The target is the bacterial acyl-CoA thioester hydrolase YbgC.

Target sequence: MEIRVYYEDTDAGGVVYHSNYLKYFERGRTEYLRDRGFSVGEMARRGFVFPVVHLEIDYRAPALHDDLLRVETTVLEIKKSSLTFAHQVLRISDERLLVTGIVKLACVGPGMKPKRLPEEIIQVIKE

Starting nanobody, numbered sequentially along the chain: QVQLQESGGGLVQTGGSLRLSCKASGRLFLRYVFAWSRQAPGKQREFVASIIFSGRSTYYSGSVKGRFTVSRDNAKETVYLQMNDLKPEDSAVYYCAAEDLLKAPLFGTDYKYWGRGTQVTVSS

Structure prediction before any mutation:
Amino acid sequence: MEIRVYYEDTDAGGVVYHSNYLKYFERGRTEYLRDRGFSVGEMARRGFVFPVVHLEIDYRAPALHDDLLRVETTVLEIKKSSLTFAHQVLRISDERLLVTGIVKLACVGPGMKPKRLPEEIIQVIKE
Amino acid sequence: QVQLQESGGGLVQTGGSLRLSCKASGRLFLRYVFAWSRQAPGKQREFVASIIFSGRSTYYSGSVKGRFTVSRDNAKETVYLQMNDLKPEDSAVYYCAAEDLLKAPLFGTDYKYWGRGTQVTVSS
Repeated sequence: MEIRVYYEDTDAGGVVYHSNYLKYFERGRTEYLRDRGFSVGEMARRGFVFPVVHLEIDYRAPALHDDLLRVETTVLEIKKSSLTFAHQVLRISDERLLVTGIVKLACVGPGMKPKRLPEEIIQVIKE
Repeated sequence: QVQLQESGGGLVQTGGSLRLSCKASGRLFLRYVFAWSRQAPGKQREFVASIIFSGRSTYYSGSVKGRFTVSRDNAKETVYLQMNDLKPEDSAVYYCAAEDLLKAPLFGTDYKYWGRGTQVTVSS
């Protein structure tokens, strides 16, 4: 999944503000699921929501205005009521690794109560 | 936390092929970047290849690019190094290494966990 860095993503120094990488991660896992037949919006209408419950992130180098980024997303772990993703943000021009992240999502239903992942998600998630 | 066991080394003629395996044991196999390094007698350990995720993010030293392929089988918790068109200068002890995804270099040898190594000897 590709993202162009716009001025709105940057601070006054021309680098992507650190919290915006979390938004890039979210886009990455949203499209990861969409490519496999699962809309996050449709899942929410079916009573499945996925709040972030844990985040680890390492900022290795900044992305700059007008960089073209690739967000790579893969599943690290599937549990009964949680998913853990890994994300890398690479600059396409030089294939430099800029940011890595690990994001754990809980699967919850109404009232934020734990809910079992739909079996069809478990079956289609691949490396 | 991670234990690594290399296998598949041996004697091979110039131009030949060999596949190394690295069995990893421990939790969260997918959380690690795996790398291959090598060390010939009297030389410093040098980076060969690394792999993150399911194989879409692979990196190679210039000396092996196009000849070697790193891959991983997550179900078997095993990392592979396919070595083709082998040359005498490829003779070395080959080591498997692992480092946490958040810390690991994509190029280089600054890794926390190392295997015991497997000898590869390429004859003229």

Every structure here is a computer prediction, and effects on binding are judged from those models rather than measured.

Problem: What happens with phenylalanine in place of Arg31 in the binder's CDR1 and tryptophan in place of Leu102 in CDR3?

Solution: Predicted binding is greatly reduced, and the model cannot place the binder reliably. Arg31 forms a salt bridge with target Glu56, which phenylalanine cannot replace. Leu102 lies against target Glu56, Ile57, Asp58, Thr100 and Ile102, where tryptophan may be too bulky. The starting nanobody remains the current lead.

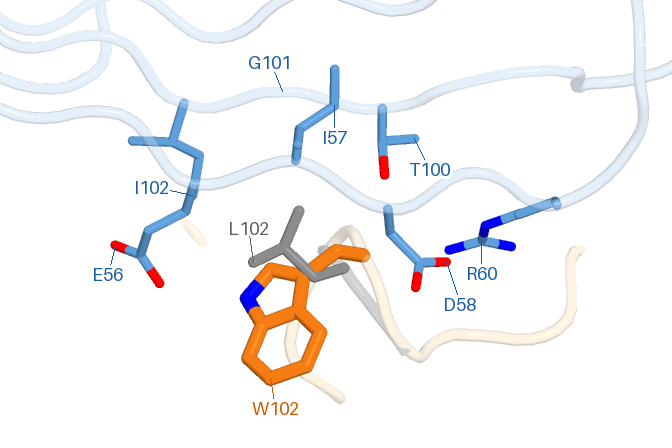
Tryptophan in place of Leu102, laid onto the earlier pose near target Glu56 and Ile102, with the old side chain gray, the new one orange and target residues blue. Only one of the repeated predictions is pictured each time, with dashes for its possible hydrogen bonds; only those that persist from model to model count as bonds in the text.

Problem: How does the binder fare with asparagine in place of Ser54 in CDR2 and valine in place of Leu102?

Solution: The pair is predicted to be deleterious, leaving no dependable pose. Ser54 has no stable target contact to lose. Valine is shorter than leucine and may fail to reach the same surface, though asparagine could also contribute.

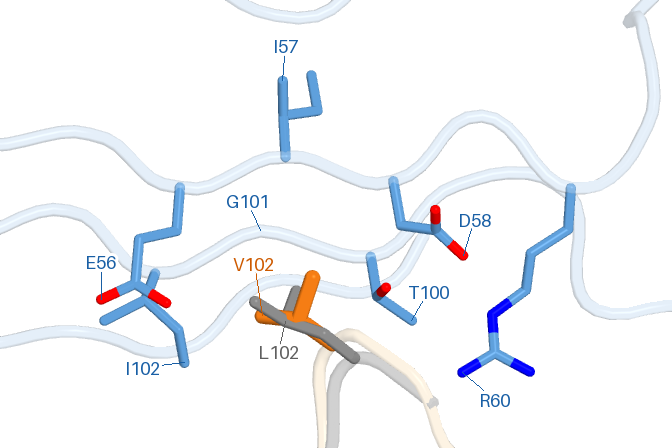
Valine in place of Leu102, near target Glu56, Thr100 and Ile102.

Problem: Within CDR3, what follows from asparagine in place of Leu101 and leucine in place of Lys103?

Solution: These edits are predicted to be highly damaging, and the pose becomes uncertain. Leu101 hydrogen-bonds through its backbone to target Arg60 and touches target Ile102, a nonpolar partner that probably suits asparagine poorly. Lys103 only grazes Arg60.

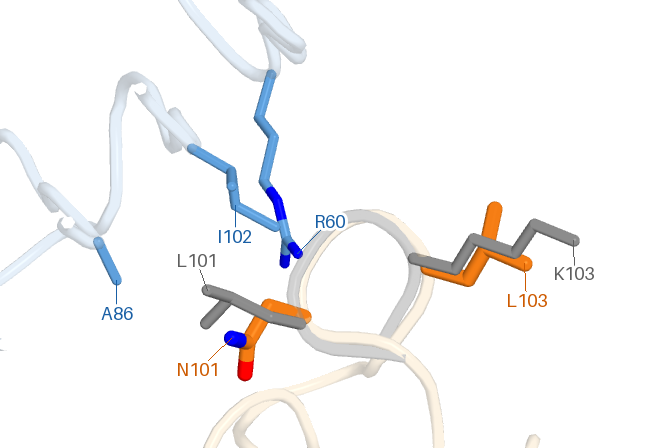
Asparagine in place of Leu101 and leucine in place of Lys103, laid onto the earlier pose near target Arg60 and Ile102.

Problem: What about lysine in place of Leu30 in CDR1, with histidine in place of Leu101?

Solution: Predicted binding is sharply reduced, with no trustworthy placement. Leu30 rests against target Leu76, and Leu101 against target Ile102. Both edits bring polar groups to hydrophobic contacts, so either could explain the loss.

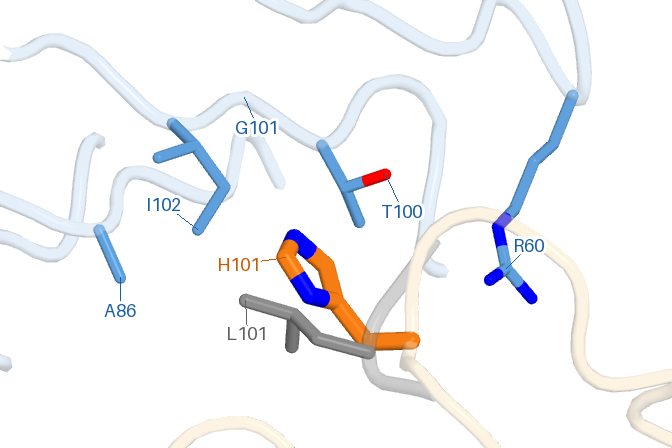
Histidine in place of Leu101, near target Arg60, Ala86 and Ile102.

Problem: What is the effect of tyrosine in place of Phe53 in CDR2 and proline in place of Leu102?

Solution: The combination is predicted to be strongly deleterious, and no clear pose emerges. Phe53 covers target Thr74, Ala86, His87 and Gln88, where an added hydroxyl may not fit. Proline removes leucine's reach and constrains the CDR3 backbone.

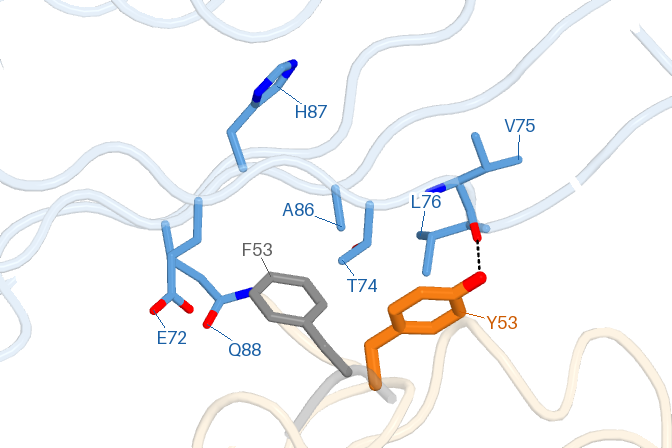
Tyrosine in place of Phe53, near target Thr74, Ala86 and Gln88.

Problem: In CDR1, what comes of asparagine in place of Leu28 and methionine in place of Phe34?

Solution: Predicted binding is greatly improved, and this design becomes the current lead. Leu28 brushes target Glu77, Asn28 brushes Leu76, and neither residue at position 34 touches the target consistently. Elsewhere, binder Phe53 and Ser54 gain contact with target Glu72. Meanwhile Leu30 loses its firm contact with target Leu76, Arg31 leaves target Ile102, and Ser57 loses a hydrogen bond to target Gln88. These changes do not clearly explain the gain, which may reflect a change in loop shape.

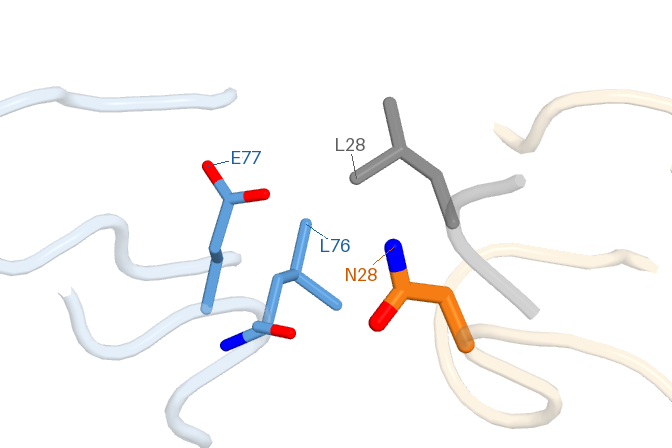
Asparagine in place of Leu28, near target Leu76 and Glu77.

Problem: How does the current lead respond to lysine in place of Arg56 in CDR2 and tyrosine in place of Leu102?

Solution: The design is predicted to be very damaging and yields no reliable complex. Arg56 forms a salt bridge with target Glu72 while lying against the like-charged Arg70. Lysine keeps the charge but lacks arginine's flat guanidinium group, and tyrosine may crowd the site that Leu102 fills.

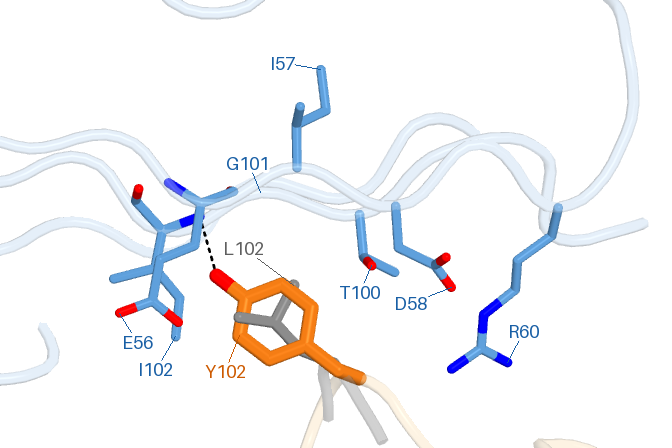
Tyrosine in place of Leu102, near target Glu56, Thr100 and Ile102.

Problem: Within CDR2, what results from tyrosine in place of Ser54 and leucine in place of Tyr59?

Solution: Predicted binding is much reduced, and the binder's position is unresolved. Ser54 sits against target Glu72, perhaps with little room for a ring. Tyr59 touches target Arg96 and hydrogen-bonds to the backbone of Leu97, and leucine has no hydroxyl to offer.

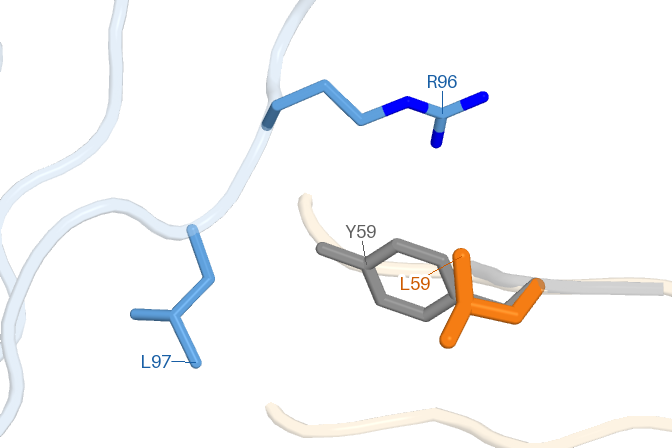
Leucine in place of Tyr59, laid onto the earlier pose near target Arg96 and Leu97.

Problem: What happens with tryptophan in place of Leu101 and histidine in place of Leu102?

Solution: Together they are predicted to be severely deleterious, with no credible pose. Both leucines contact target Thr100 and Ile102 on the same strand. Tryptophan may overfill this space, while histidine makes the contact more polar.

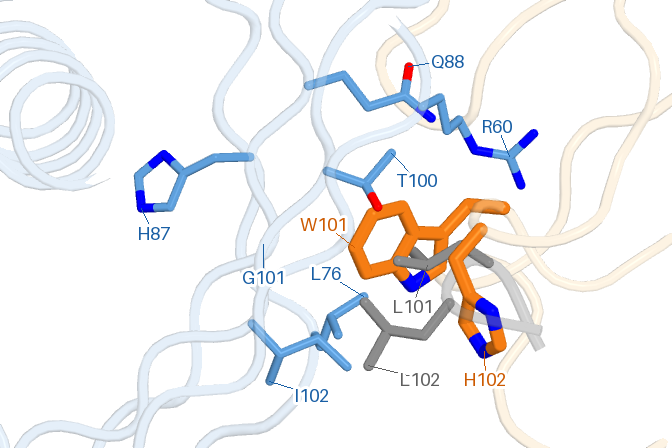
Tryptophan in place of Leu101 and histidine in place of Leu102, near target Arg60, Thr100 and Ile102.

Problem: What about asparagine in place of Arg31 and glutamate in place of Leu102?

Solution: Predicted binding is greatly reduced, and the model finds no convincing arrangement. In the current lead, Arg31 leans on target Leu76, which the shorter asparagine may not reach. Glutamate would bring a negative charge next to target Glu56, probably causing repulsion.

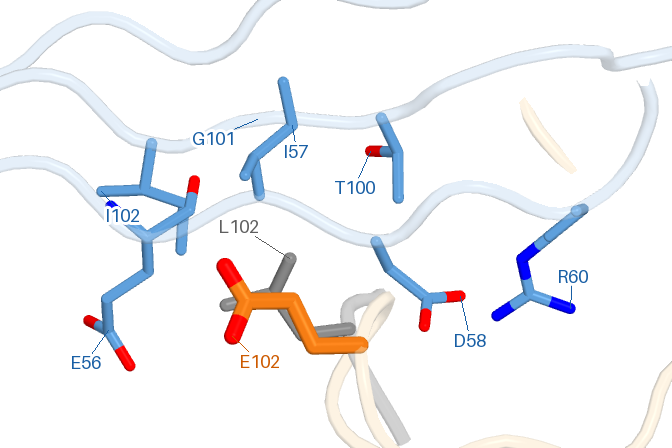
Glutamate in place of Leu102, laid onto the earlier pose near target Glu56, Asp58 and Ile102.

Problem: What follows from valine in place of Ser54 and glycine in place of Ala104 in CDR3?

Solution: The edits are predicted to be damaging. Gly104 keeps the backbone hydrogen bond to target Arg60, but Val54 loses serine's contact with target Glu72. Binder Phe53 also leaves Glu72, Arg56 moves away from target Arg70, and Leu101 loses target Ile102. Valine may suit the acidic neighbor poorly, or glycine may loosen CDR3.

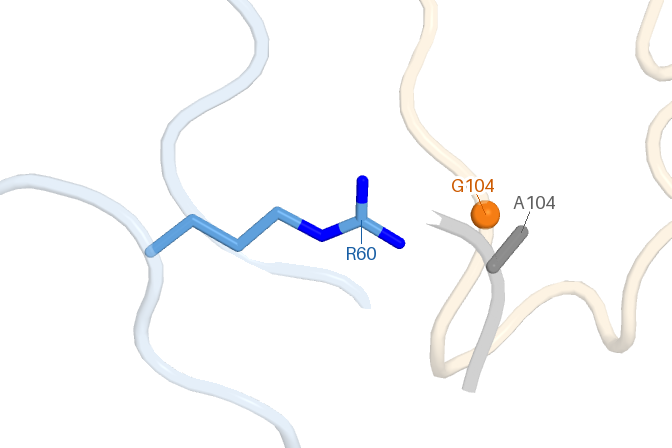
Glycine in place of Ala104, beside target Arg60.

Problem: How does the binder fare with leucine in place of Ile52 in CDR2 and phenylalanine in place of Leu101?

Solution: This pair is predicted to be beneficial and is carried forward as the current lead. Leu52 keeps target Gln88 and exchanges Leu90 for Leu97. Phe101 retains the backbone bond to target Arg60 and the contacts with Thr100 and Ile102, and also reaches Ala86. Binder Ser57 gains hydrogen bonds to target Arg70 and Glu95, and Leu102 gains a backbone bond to Thr100, although Phe53, Ser54 and Arg56 give up their packing or salt bridge with Glu72. A nonpolar ring plausibly fills the site at 101 better, but the credit cannot be divided between the edits.

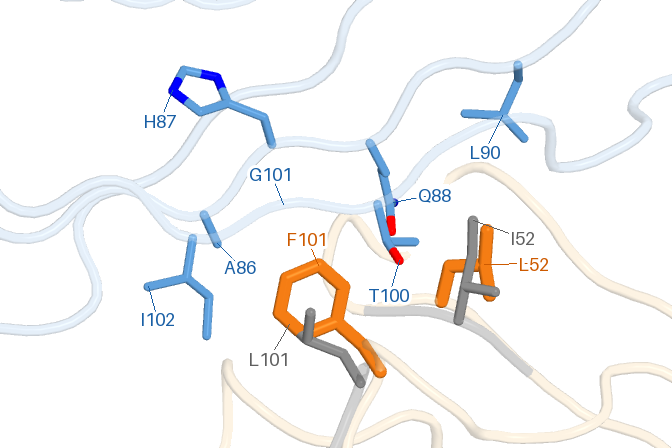
Phenylalanine in place of Leu101 and leucine in place of Ile52, near target Ala86, Gln88 and Ile102.

Problem: What is the effect of lysine in place of Arg31 and glutamine in place of Arg56?

Solution: Predicted binding is heavily reduced, and the pose is uncertain. In the current lead, Arg31 forms a salt bridge with target Glu56, and Arg56 lies against target Arg70. Keeping one charge and removing a possible repulsion might seem harmless, so arginine's length or shape may matter at one or both positions.

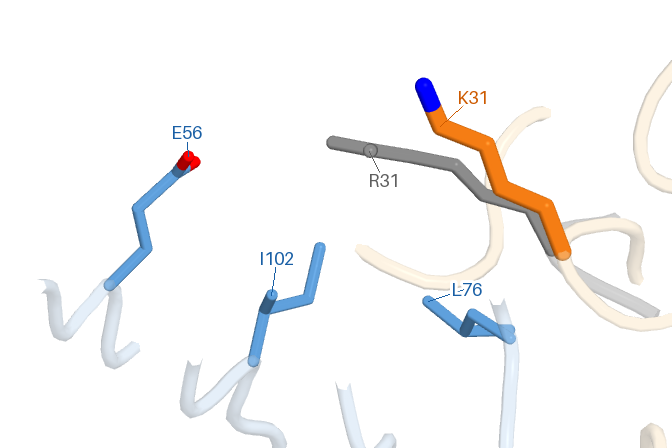
Lysine in place of Arg31, near target Glu56, Leu76 and Ile102.

Problem: What comes of lysine in place of Ser54 and arginine in place of Tyr59?

Solution: The design is predicted to be deleterious, and the binder shifts. Ser54's hydrogen bond to target Glu72 and Tyr59's to the Glu95 backbone give way to Lys54 touching target Glu127 and Arg59 forming a salt bridge with Glu72. Binder Phe53 gains target Leu76, and Phe101 gains His87 and Gln88. However, Leu52 loses Gln88 and Leu97, and Phe53 loses Gln88. The new salt bridge apparently does not compensate for the displaced CDR2.

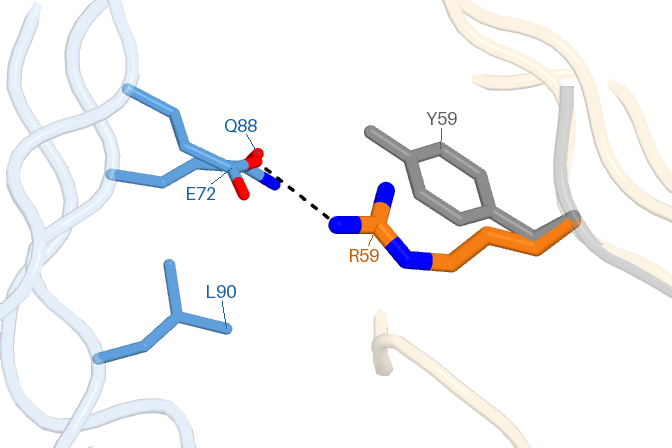
Arginine in place of Tyr59, with the old binder laid onto the new pose, near target Glu72, Gln88 and Leu90.

Problem: What happens with leucine in place of Asn28 and glutamate in place of Leu102?

Solution: These edits are predicted to be highly damaging, leaving no dependable placement. Asn28 only skims target Leu76. Leu102 nestles against target Glu56, Thr100, Gly101 and Ile102, with backbone bonds to Arg60 and Thr100. Glutamate again seems a poor match, though restoring Leu28 may also undo some of the earlier gain.

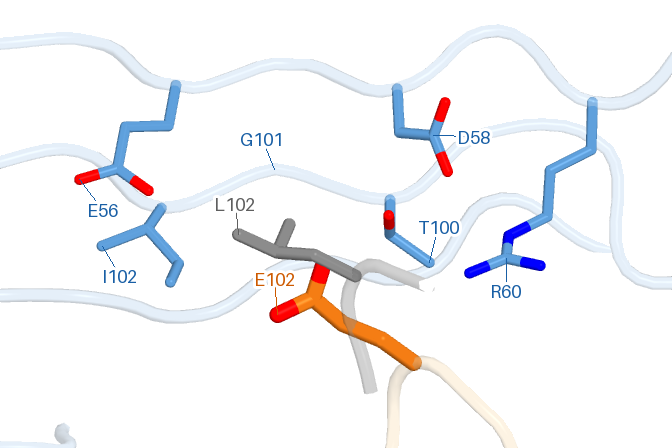
Glutamate in place of Leu102, near target Glu56, Arg60 and Ile102.

Problem: What about alanine in place of Leu30 and arginine in place of Ala104?

Solution: Predicted binding is sharply reduced, with no reliable pose. Leu30 lightly touches target Thr74, Val75 and Leu76, which alanine may be too short to reach. Ala104 bonds through its backbone to target Arg60, so arginine would add bulk and positive charge beside another arginine.

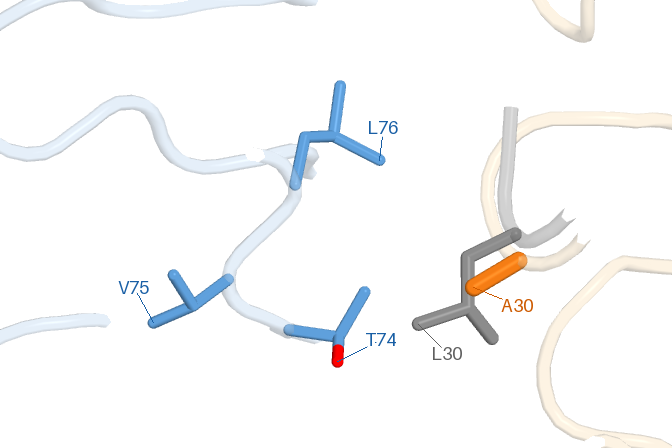
Alanine in place of Leu30, laid onto the earlier pose near target Thr74, Val75 and Leu76.

Problem: Within CDR2, what results from threonine in place of Ser57 and alanine in place of Thr58?

Solution: The pair is predicted to be advantageous and becomes the current lead. Thr57 keeps serine's hydrogen bonds to target Arg70 and Glu95 and adds contact with Leu90, probably through its extra methyl group. Position 58 has no consistent target contact before or after, though an indirect contribution is possible.

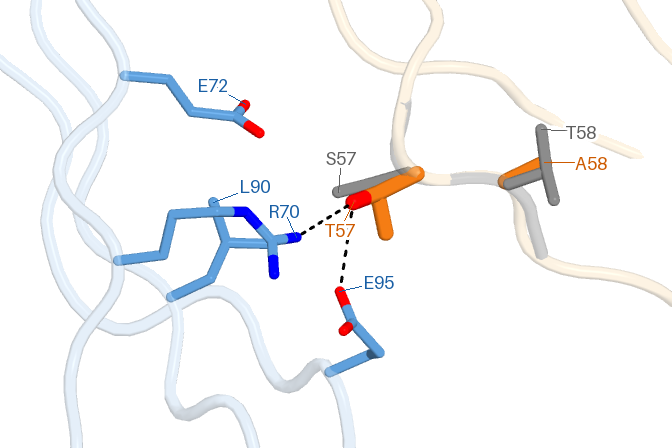
Threonine in place of Ser57 and alanine in place of Thr58, near target Arg70, Leu90 and Glu95.

This last design is the best overall. It carries Asn28, Met34, Leu52, Thr57, Ala58 and Phe101, its interface is modelled with confidence, and its predicted binding is greatly improved over the start.

Final sequence: QVQLQESGGGLVQTGGSLRLSCKASGRNFLRYVMAWSRQAPGKQREFVASILFSGRTAYYSGSVKGRFTVSRDNAKETVYLQMNDLKPEDSAVYYCAAEDFLKAPLFGTDYKYWGRGTQVTVSS

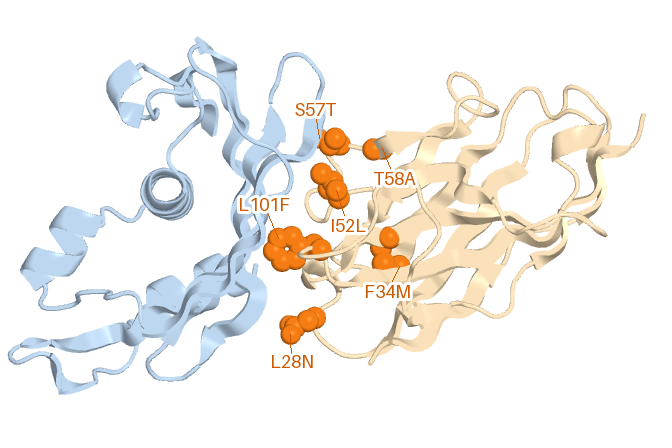
The whole final complex, with the target pale blue, the binder pale orange and side chains that differ from the start as orange spheres.

The predictions favor a binder that covers the target's strands with hydrophobic side chains. In CDR3, that means phenylalanine at 101 against target Ala86, Thr100 and Ile102, leucine at 102 between target Glu56 and Ile102, and leucine at 106 on target Leu97. The backbone at 101, 102 and 104 holds the target's loop residue Arg60.

In CDR2, the models favor Leu52 and Phe53 around target Gln88, with polar groups alongside: Ser54 for target Glu72, Thr57 for Arg70 and Glu95, and Tyr59 for the Glu95 backbone. In CDR1, they favor Asn28 and Met34 as a pair, with Leu30 retained near target Thr74.

The predictions argue against replacing Leu102, Ser54, Arg31 or Arg56, against polar residues or tryptophan at 101, and against a large positive residue at 104. Because the edits all come in pairs, these preferences remain inferences, best supported at Leu102, where every design with a replacement has reduced predicted binding.